# Nanobody design against a bacterial GIY-YIG nuclease family protein

Target (possibly one domain of the protein): MLVEFFPIEDVDSRVTQKSPGVYLFSRDGRTVAYVGRADNDIRTQIKQLVCDDYGYPYCFFEYTSSAKDAYVKECEYYHKYVPSDNTHHPTPPPGTNWKCPVVGCPLP

Starting nanobody: EVQLVESGGGLVQPGGSLRLSCTASGMIFDLNRMGWYRQAPGNQRELAATISISGSTKYADSVKGRFTISRDKNTVYLQMNSLKPEDTAVYYCHLREYSHSGGSTDYWGQGTQVTVSS

The site spans the target's helical residues Q45, Q48, L49, D52 and E74, strand residues Y23, Y34 and R37, and loops carrying R27, D39, D53 to Y56 and S84 to H88. Numbering is sequential along each chain, not by an antibody scheme. Residues belong to the binder unless marked as the target's.

All structures and shifts in binding here are computed, and none has been checked by measurement. Each step changes the incumbent, the best design so far, and is compared with it.

## Step 1: S52F/E97Q/Y98F

In CDR2, S52 lies against target Y54 and hydrogen bonds to its backbone. In CDR3, E97 has no lasting contact, while Y98 rests on target Q48, L49, D52 and Y54 and hydrogen bonds to that aspartate.

Predicted binding is stronger, and all three changes carry forward. F52 meets target Y54, F98 gives up the hydrogen bond, Q97 stays free, and R33 gains a salt bridge to target D52. Added aromatic contact or less negative charge near an acidic patch may help, but neither is tested alone.

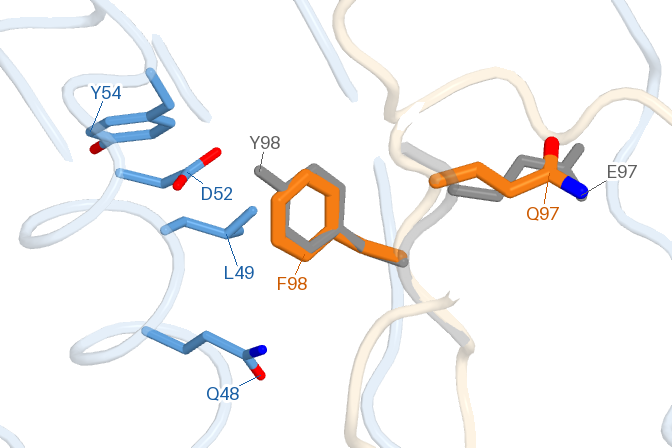
Y98F and E97Q with target Q48, L49, D52 and Y54, showing old side chains in gray, new ones in orange and target residues in blue. In every panel, a dashed line is a polar contact in that particular model; only those that persist from model to model count as bonds in the text.

## Step 2: H100G

H100, in CDR3, leans on target R37 and hydrogen bonds to the backbones of target R37 and D39.

The modelled interaction gets stronger, so G100 joins the incumbent. Glycine only grazes target Q45, but the binder repositions and L31 gains contact with target Y54 and Y56. Releasing the CDR3 tip may let CDR1 settle against these rings.

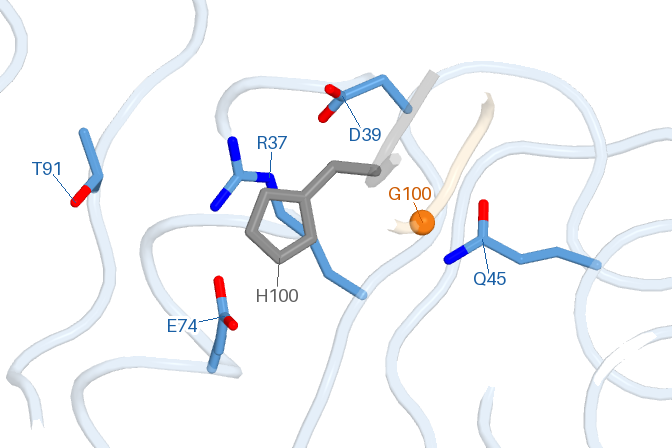
H100G with target R37, D39, Q45, E74 and T91.

## Step 3: F98Y/G100H

F98 now sits against target Q45, L49 and Y54, and G100 brushes target Q45.

Predicted binding is essentially unchanged, and the incumbent stays. The binder moves, restoring bonds from Y98 to target D52 and from H100 to target D39, while L31 leaves target Y54 and Y56. The two arrangements seem comparable, so the benefit of glycine may depend on its neighbors.

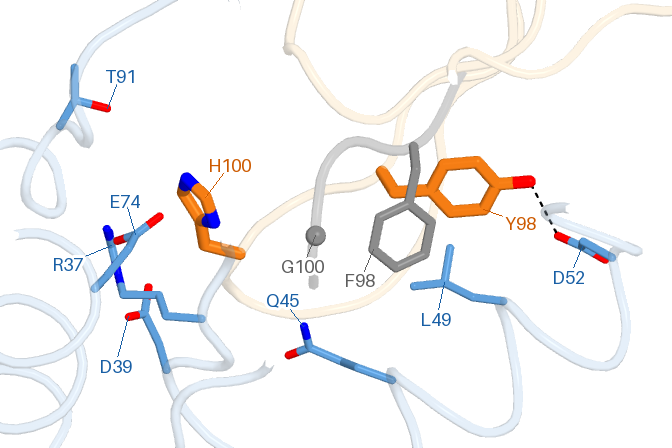
F98Y and G100H with target R37, D39, Q45, L49 and D52.

## Step 4: N32D/F52D/F98R

N32, in CDR1, skims target Y54. F52 covers target D53 to G55, and F98 contacts target Q45, L49 and Y54.

The modelled interaction gets much weaker, and the changes are dropped. R98 forms a salt bridge with target D52, but D32 and D52 reach only target Y54, and D30 loses its bonds to target H88 as the binder shifts. Replacing two rings with charges, and adding acids near the target's aspartates, probably outweighs the bridge.

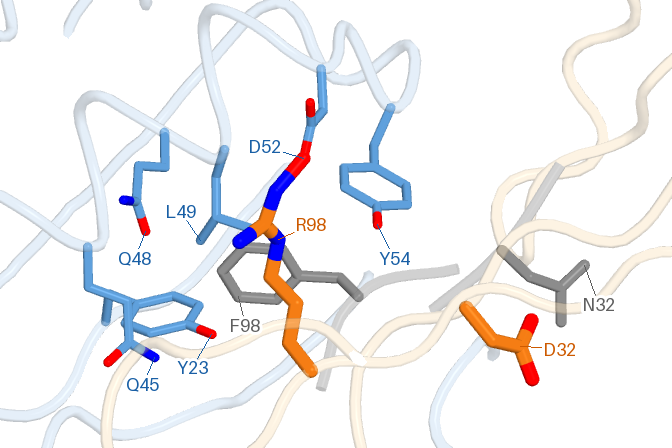
F98R and N32D with target Q45, Q48, L49, D52 and Y54.

## Step 5: D30Q/Q97Y

D30, in CDR1, nestles against target N86 to H88, hydrogen bonding to the backbone and side chains of target T87 and H88. Q97 bonds through its backbone to target Y54.

Predicted binding is far weaker, so the incumbent stands. In a displaced binder, Q30 only brushes target Y34 and T91, and Y97 finds no stable partner. Losing the aspartate's hydrogen bond network is a likely contributor.

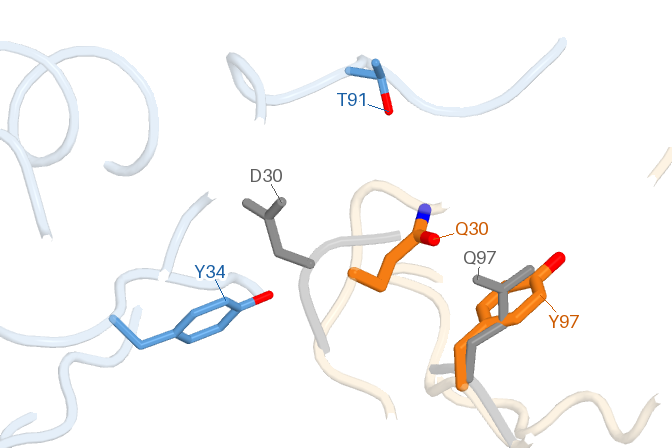
D30Q and Q97Y with target Y34 and T91, the old binder laid onto the new pose.

## Step 6: L31F/G100P/S101G

L31, in CDR1, fits among target Y34, L49, Y54 and Y56. G100 and S101 lightly touch target Q45.

This set makes predicted binding much weaker and is discarded. No reliable complex emerges, so there are no contacts to read. Phenylalanine may crowd the leucine's pocket, or proline and glycine may reshape CDR3.

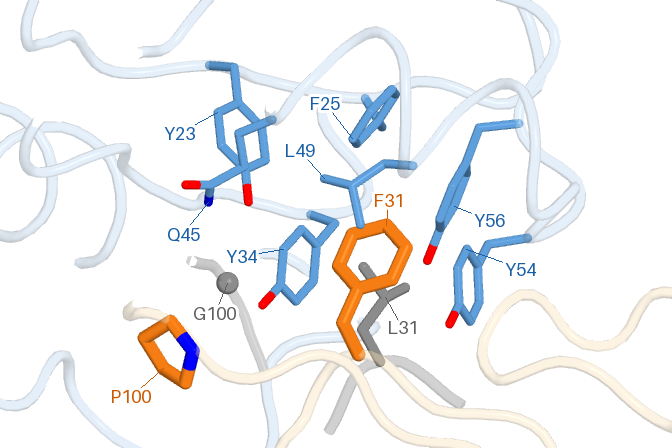
L31F and G100P with target Y34, Q45, L49, Y54 and Y56.

## Step 7: D30Q/L31M/F52V

D30 grips target N86 to H88, L31 occupies the tyrosine-lined pocket, and F52 spans target D53 to G55.

The modelled interaction gets weaker, and nothing carries forward. Q30 keeps most of the loop bonds, except that to the target H88 side chain. M31 fills the pocket and reaches target F25, while V52 touches only target Y54. The thinner coverage at 52 or looser bonding at 30 could be responsible.

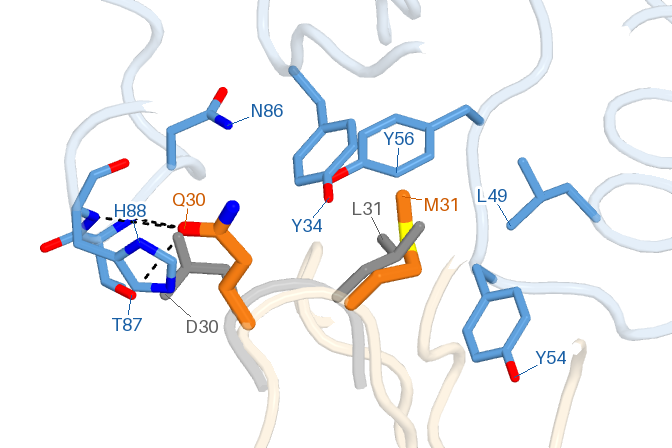
D30Q and L31M with target Y34, L49, Y54, Y56 and N86 to H88.

## Step 8: L31G/R33N/G100L

L31 sits in its pocket, and G100 grazes target Q45. R33, in CDR1, makes a salt bridge with target D53 and bonds to its backbone.

Predicted binding is far weaker, and the incumbent is retained. The model cannot place this binder reliably. Glycine would leave the hydrophobic pocket empty, a plausible cause, though the other changes may contribute.

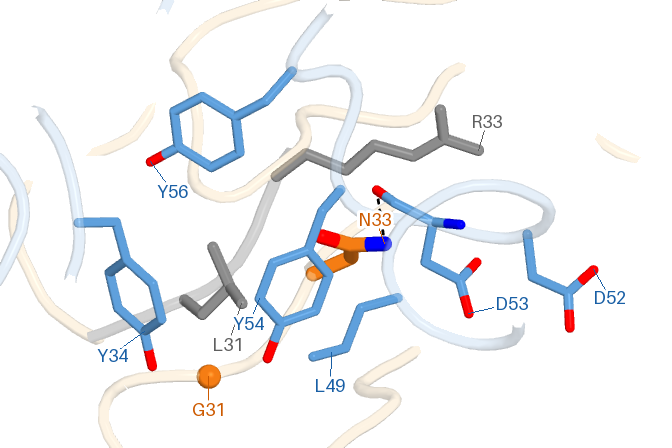
L31G and R33N with target Y34, L49, D52, D53, Y54 and Y56.

## Step 9: D30N/R33K

D30 bonds to target T87 and H88, and R33 pairs with target D53.

With these changes the modelled interaction gets weaker, and both are dropped. N30 loses the bond to the target H88 backbone, and K33 bonds to the backbones of target D52 and D53 without a salt bridge. Asparagine swaps an acceptor oxygen for a donor group, which may suit this loop less well.

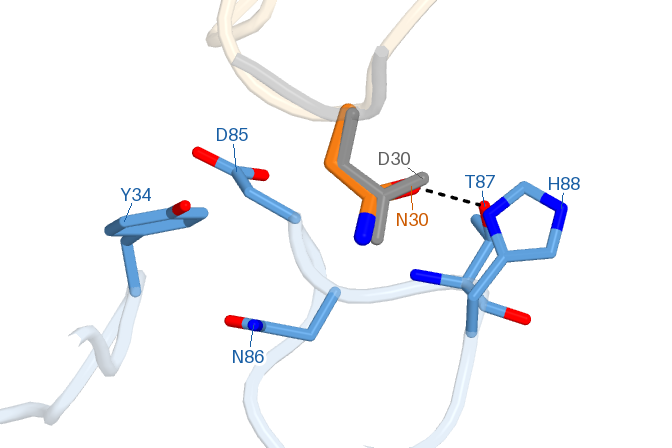
D30N with target Y34 and D85 to H88.

## Step 10: K58H/S104H

K58, in CDR2, forms a salt bridge with target D53. S104, in CDR3, hydrogen bonds to target D52 and Y54.

Predicted binding is much weaker, leaving the incumbent in place. H58 has no lasting contact. H104 keeps the serine's bonds and reaches target Q48, but R96 loses target D52 and Y54. The missing bridge and crowding of R96 may both count.

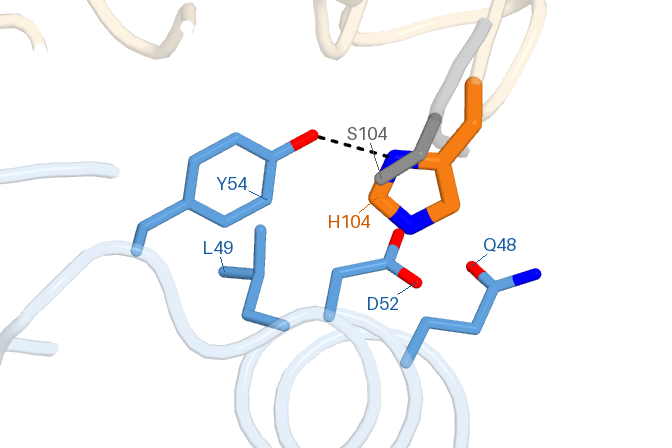
S104H with target Q48, L49, D52 and Y54.

## Step 11: G100Y/S104G

G100 hardly meets target Q45, while S104 bonds to target D52 and Y54.

The modelled interaction gets weaker, and the pair is set aside. Y100 lies on target R37 and bonds to target E74, but G104 only skims its former partners, and R96 loses its bond to the target D52 backbone. The serine hydroxyl may be worth more than the new contacts at the tip.

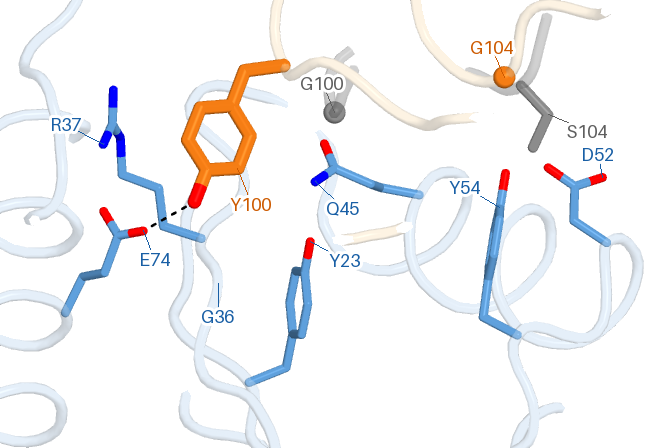
G100Y and S104G with target R37, Q45, D52, Y54 and E74.

## Step 12: N32P/F98Y/S99G

N32 brushes target Y54, F98 rests on target Q45, L49 and Y54, and S99 has no regular partner.

Predicted binding turns out far weaker, so none is kept. Y98 bonds to target D52, and P32 and G99 make only glancing contact. The binder moves, and D30 loses target N86 and T87. Since step 3 tolerates tyrosine at 98, altered backbone geometry from proline or glycine is the likelier cause.

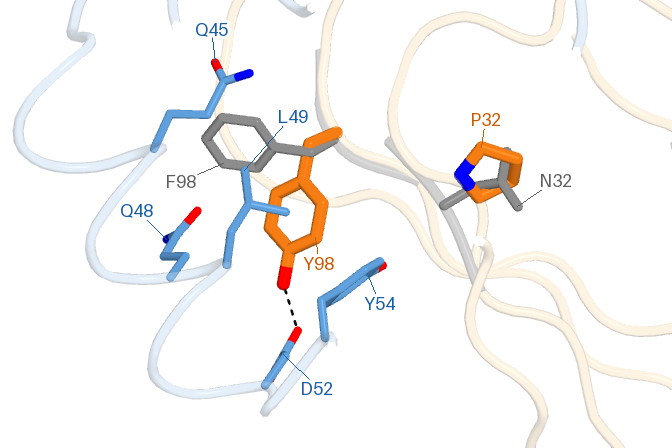
F98Y and N32P with target Q45, Q48, L49, D52 and Y54, the old binder laid onto the new pose.

## Step 13: D30S/R96N/G100Q

D30 holds target N86 to H88, and G100 skims target Q45. R96, in CDR3, lies against target Y54 and bonds to the target D52 backbone.

The incumbent stays, as the modelled interaction gets weaker. S30 bonds only to target T87, N96 bonds to target Y54 but misses target D52, and Q100 gains bonds to target D39. The shorter side chains at 30 and 96 probably give up more than glutamine adds.

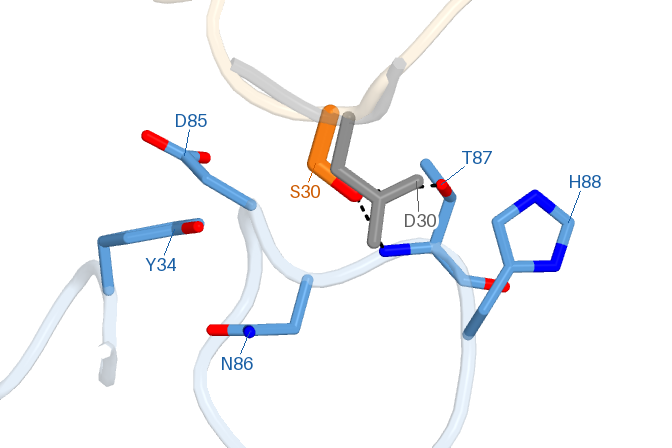
D30S with target Y34 and D85 to H88.

## Step 14: R33N/F98Y

R33 pairs with target D53, and F98 contacts target Q45, L49 and Y54.

Predicted binding holds about level, and the incumbent is unchanged. N33 has no lasting contact, but the binder shifts so that Y98 bonds to target D52 and S54 to target R27 and Y54. The R33 bridge seems dispensable in this arrangement, which points suspicion in step 8 toward L31G or G100L.

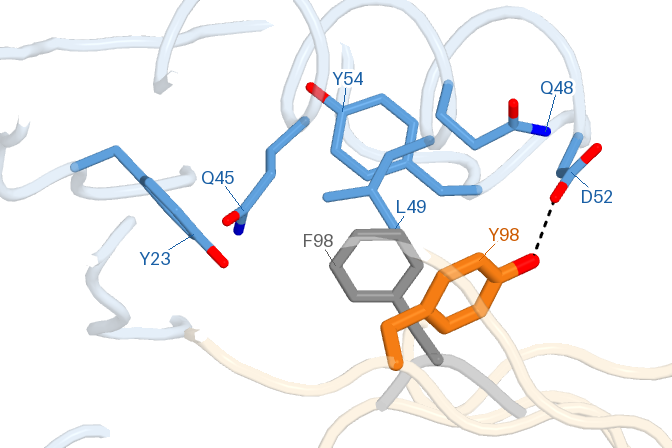
F98Y with target Y23, Q45, Q48, L49, D52 and Y54.

## Step 15: Q97I/G100N

The backbone of Q97 bonds to target Y54, and G100 lightly touches target Q45.

The modelled interaction is about as strong as before, and neither change is adopted. I97 has no stable partner, while N100 meets target R37 and the target D39 backbone. In the altered pose D30 loses target N86 and T87, and R33 bridges to target D52. Gains and losses appear to cancel.

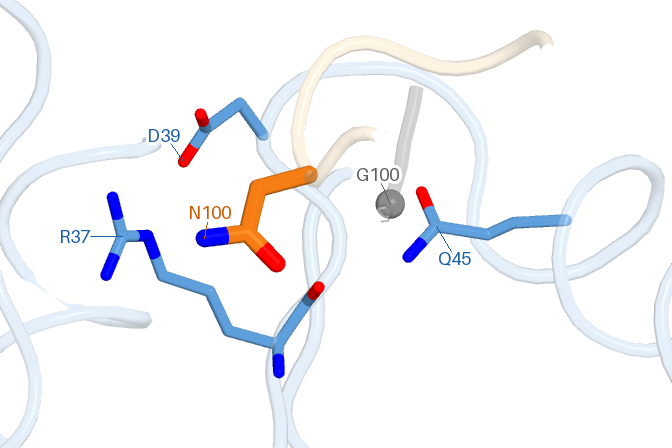
G100N with target R37, D39 and Q45.

## Step 16: I53R/G100K

I53, in CDR2, rests against target D85, and G100 grazes target Q45.

Predicted binding is stronger, and both changes enter the incumbent. R53 keeps the contact with target D85 and adds a hydrogen bond to its backbone. K100 lies along target R37 despite their like charges. Arginine plausibly suits the acidic loop better than isoleucine, although the two contributions are not separated.

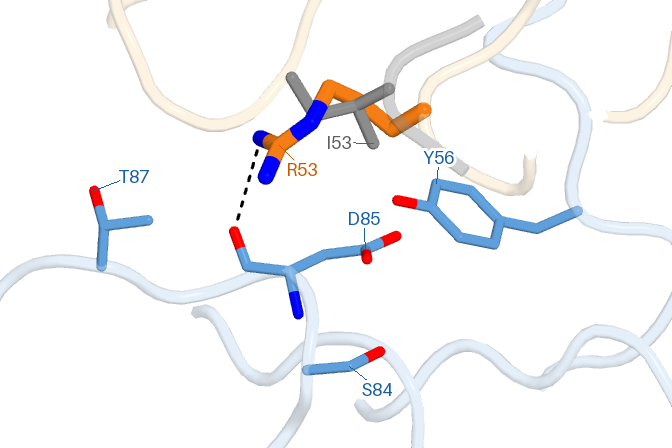
I53R with target Y56, S84, D85 and T87.

## Step 17: N32D/K58H

N32 skims target Y54, and K58 pairs with target D53.

Here the modelled interaction gets weaker, and both are discarded. D32 still only brushes target Y54, H58 loses the salt bridge, and D30 lets go of target N86 and T87. Both changes make the binder less positive, which probably suits the acidic patch poorly, in line with steps 4 and 10.

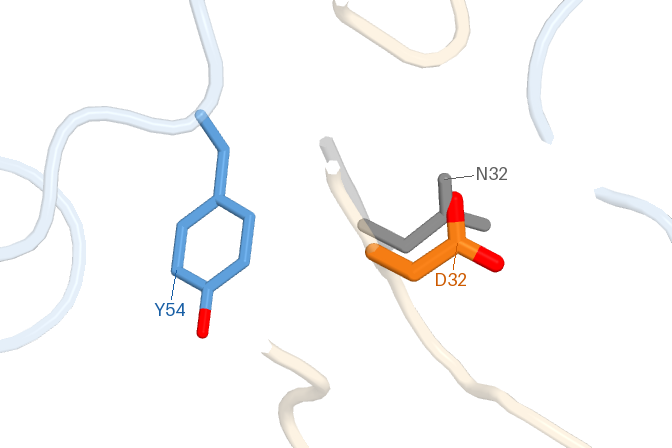
N32D with target Y54.

## Step 18: L31F/R96K

L31 fits among target Y34, L49, Y54 and Y56. R96 contacts target Y54 and the target D52 backbone.

Predicted binding is far weaker, and the incumbent remains. No dependable pose is found, so contacts offer no explanation. L31F is shared with step 6, which suggests that a rigid ring fits this pocket badly, without clearing R96K.

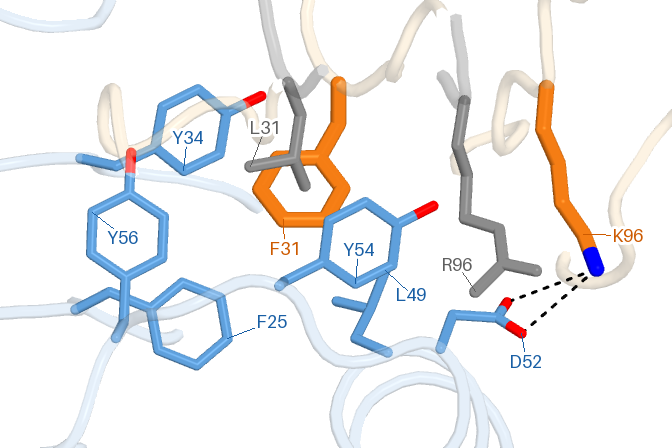
L31F and R96K with target F25, Y34, L49, D52, Y54 and Y56.

## Step 19: D30S/G103L

D30 bonds to target T87 and H88, and G103, in CDR3, brushes target Q48.

The modelled interaction gets weaker, so the pair is dropped. S30 again bonds only to target T87, L103 finds no partner, and R53 and K100 lose their packing against target D85 and R37. Serine seems too short to replace the aspartate, though leucine may also disturb CDR3.

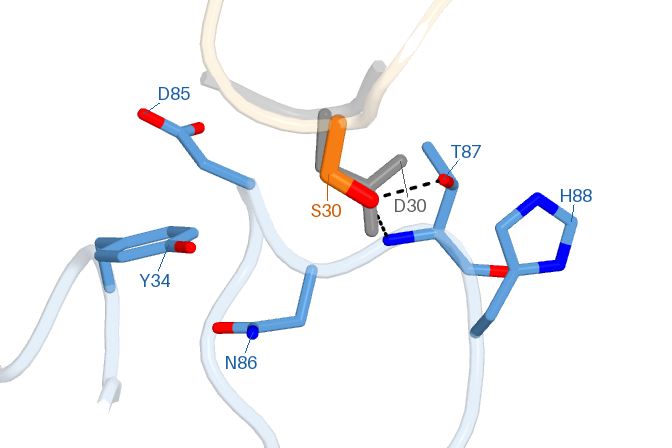
D30S with target Y34 and D85 to H88.

## The resulting design and the target's preferences

The best design is that of step 16, which differs from the start by S52F/I53R/E97Q/Y98F/H100K. Its predicted binding is far stronger than the start's, and its interface is modelled with confidence.

Final nanobody: EVQLVESGGGLVQPGGSLRLSCTASGMIFDLNRMGWYRQAPGNQRELAATIFRSGSTKYADSVKGRFTISRDKNTVYLQMNSLKPEDTAVYYCHLRQFSKSGGSTDYWGQGTQVTVSS

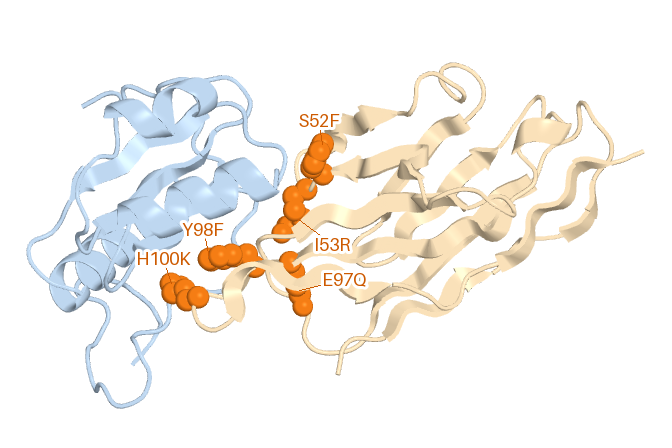
The final complex, with the target in pale blue, the binder in pale orange and side chains that differ from the start as orange spheres.

The predictions favor a CDR1 anchored by aspartate at 30, accepting hydrogen bonds from target T87 and H88, and leucine at 31, filling the pocket of target Y34, L49, Y54 and Y56. Every variant altering either position has weaker predicted binding, although each also carries other changes.

Around target Y54, they favor aromatic side chains: phenylalanine at 52 and phenylalanine or tyrosine at 98. The acidic target D52 and D53 appear best served by K58, R96 and a small hydroxyl side chain at 104, with R33 more replaceable. Arginine at 53 suits the backbone of target D85. Position 100 is permissive, with glycine, histidine, asparagine and lysine all appearing in competitive designs.

The predictions argue against a ring or a void at 31, new acids near the target's aspartates, histidine at 58 and proline at 32 or 100. Extra contacts at the CDR3 tip do not reliably repay losses at the center of the site.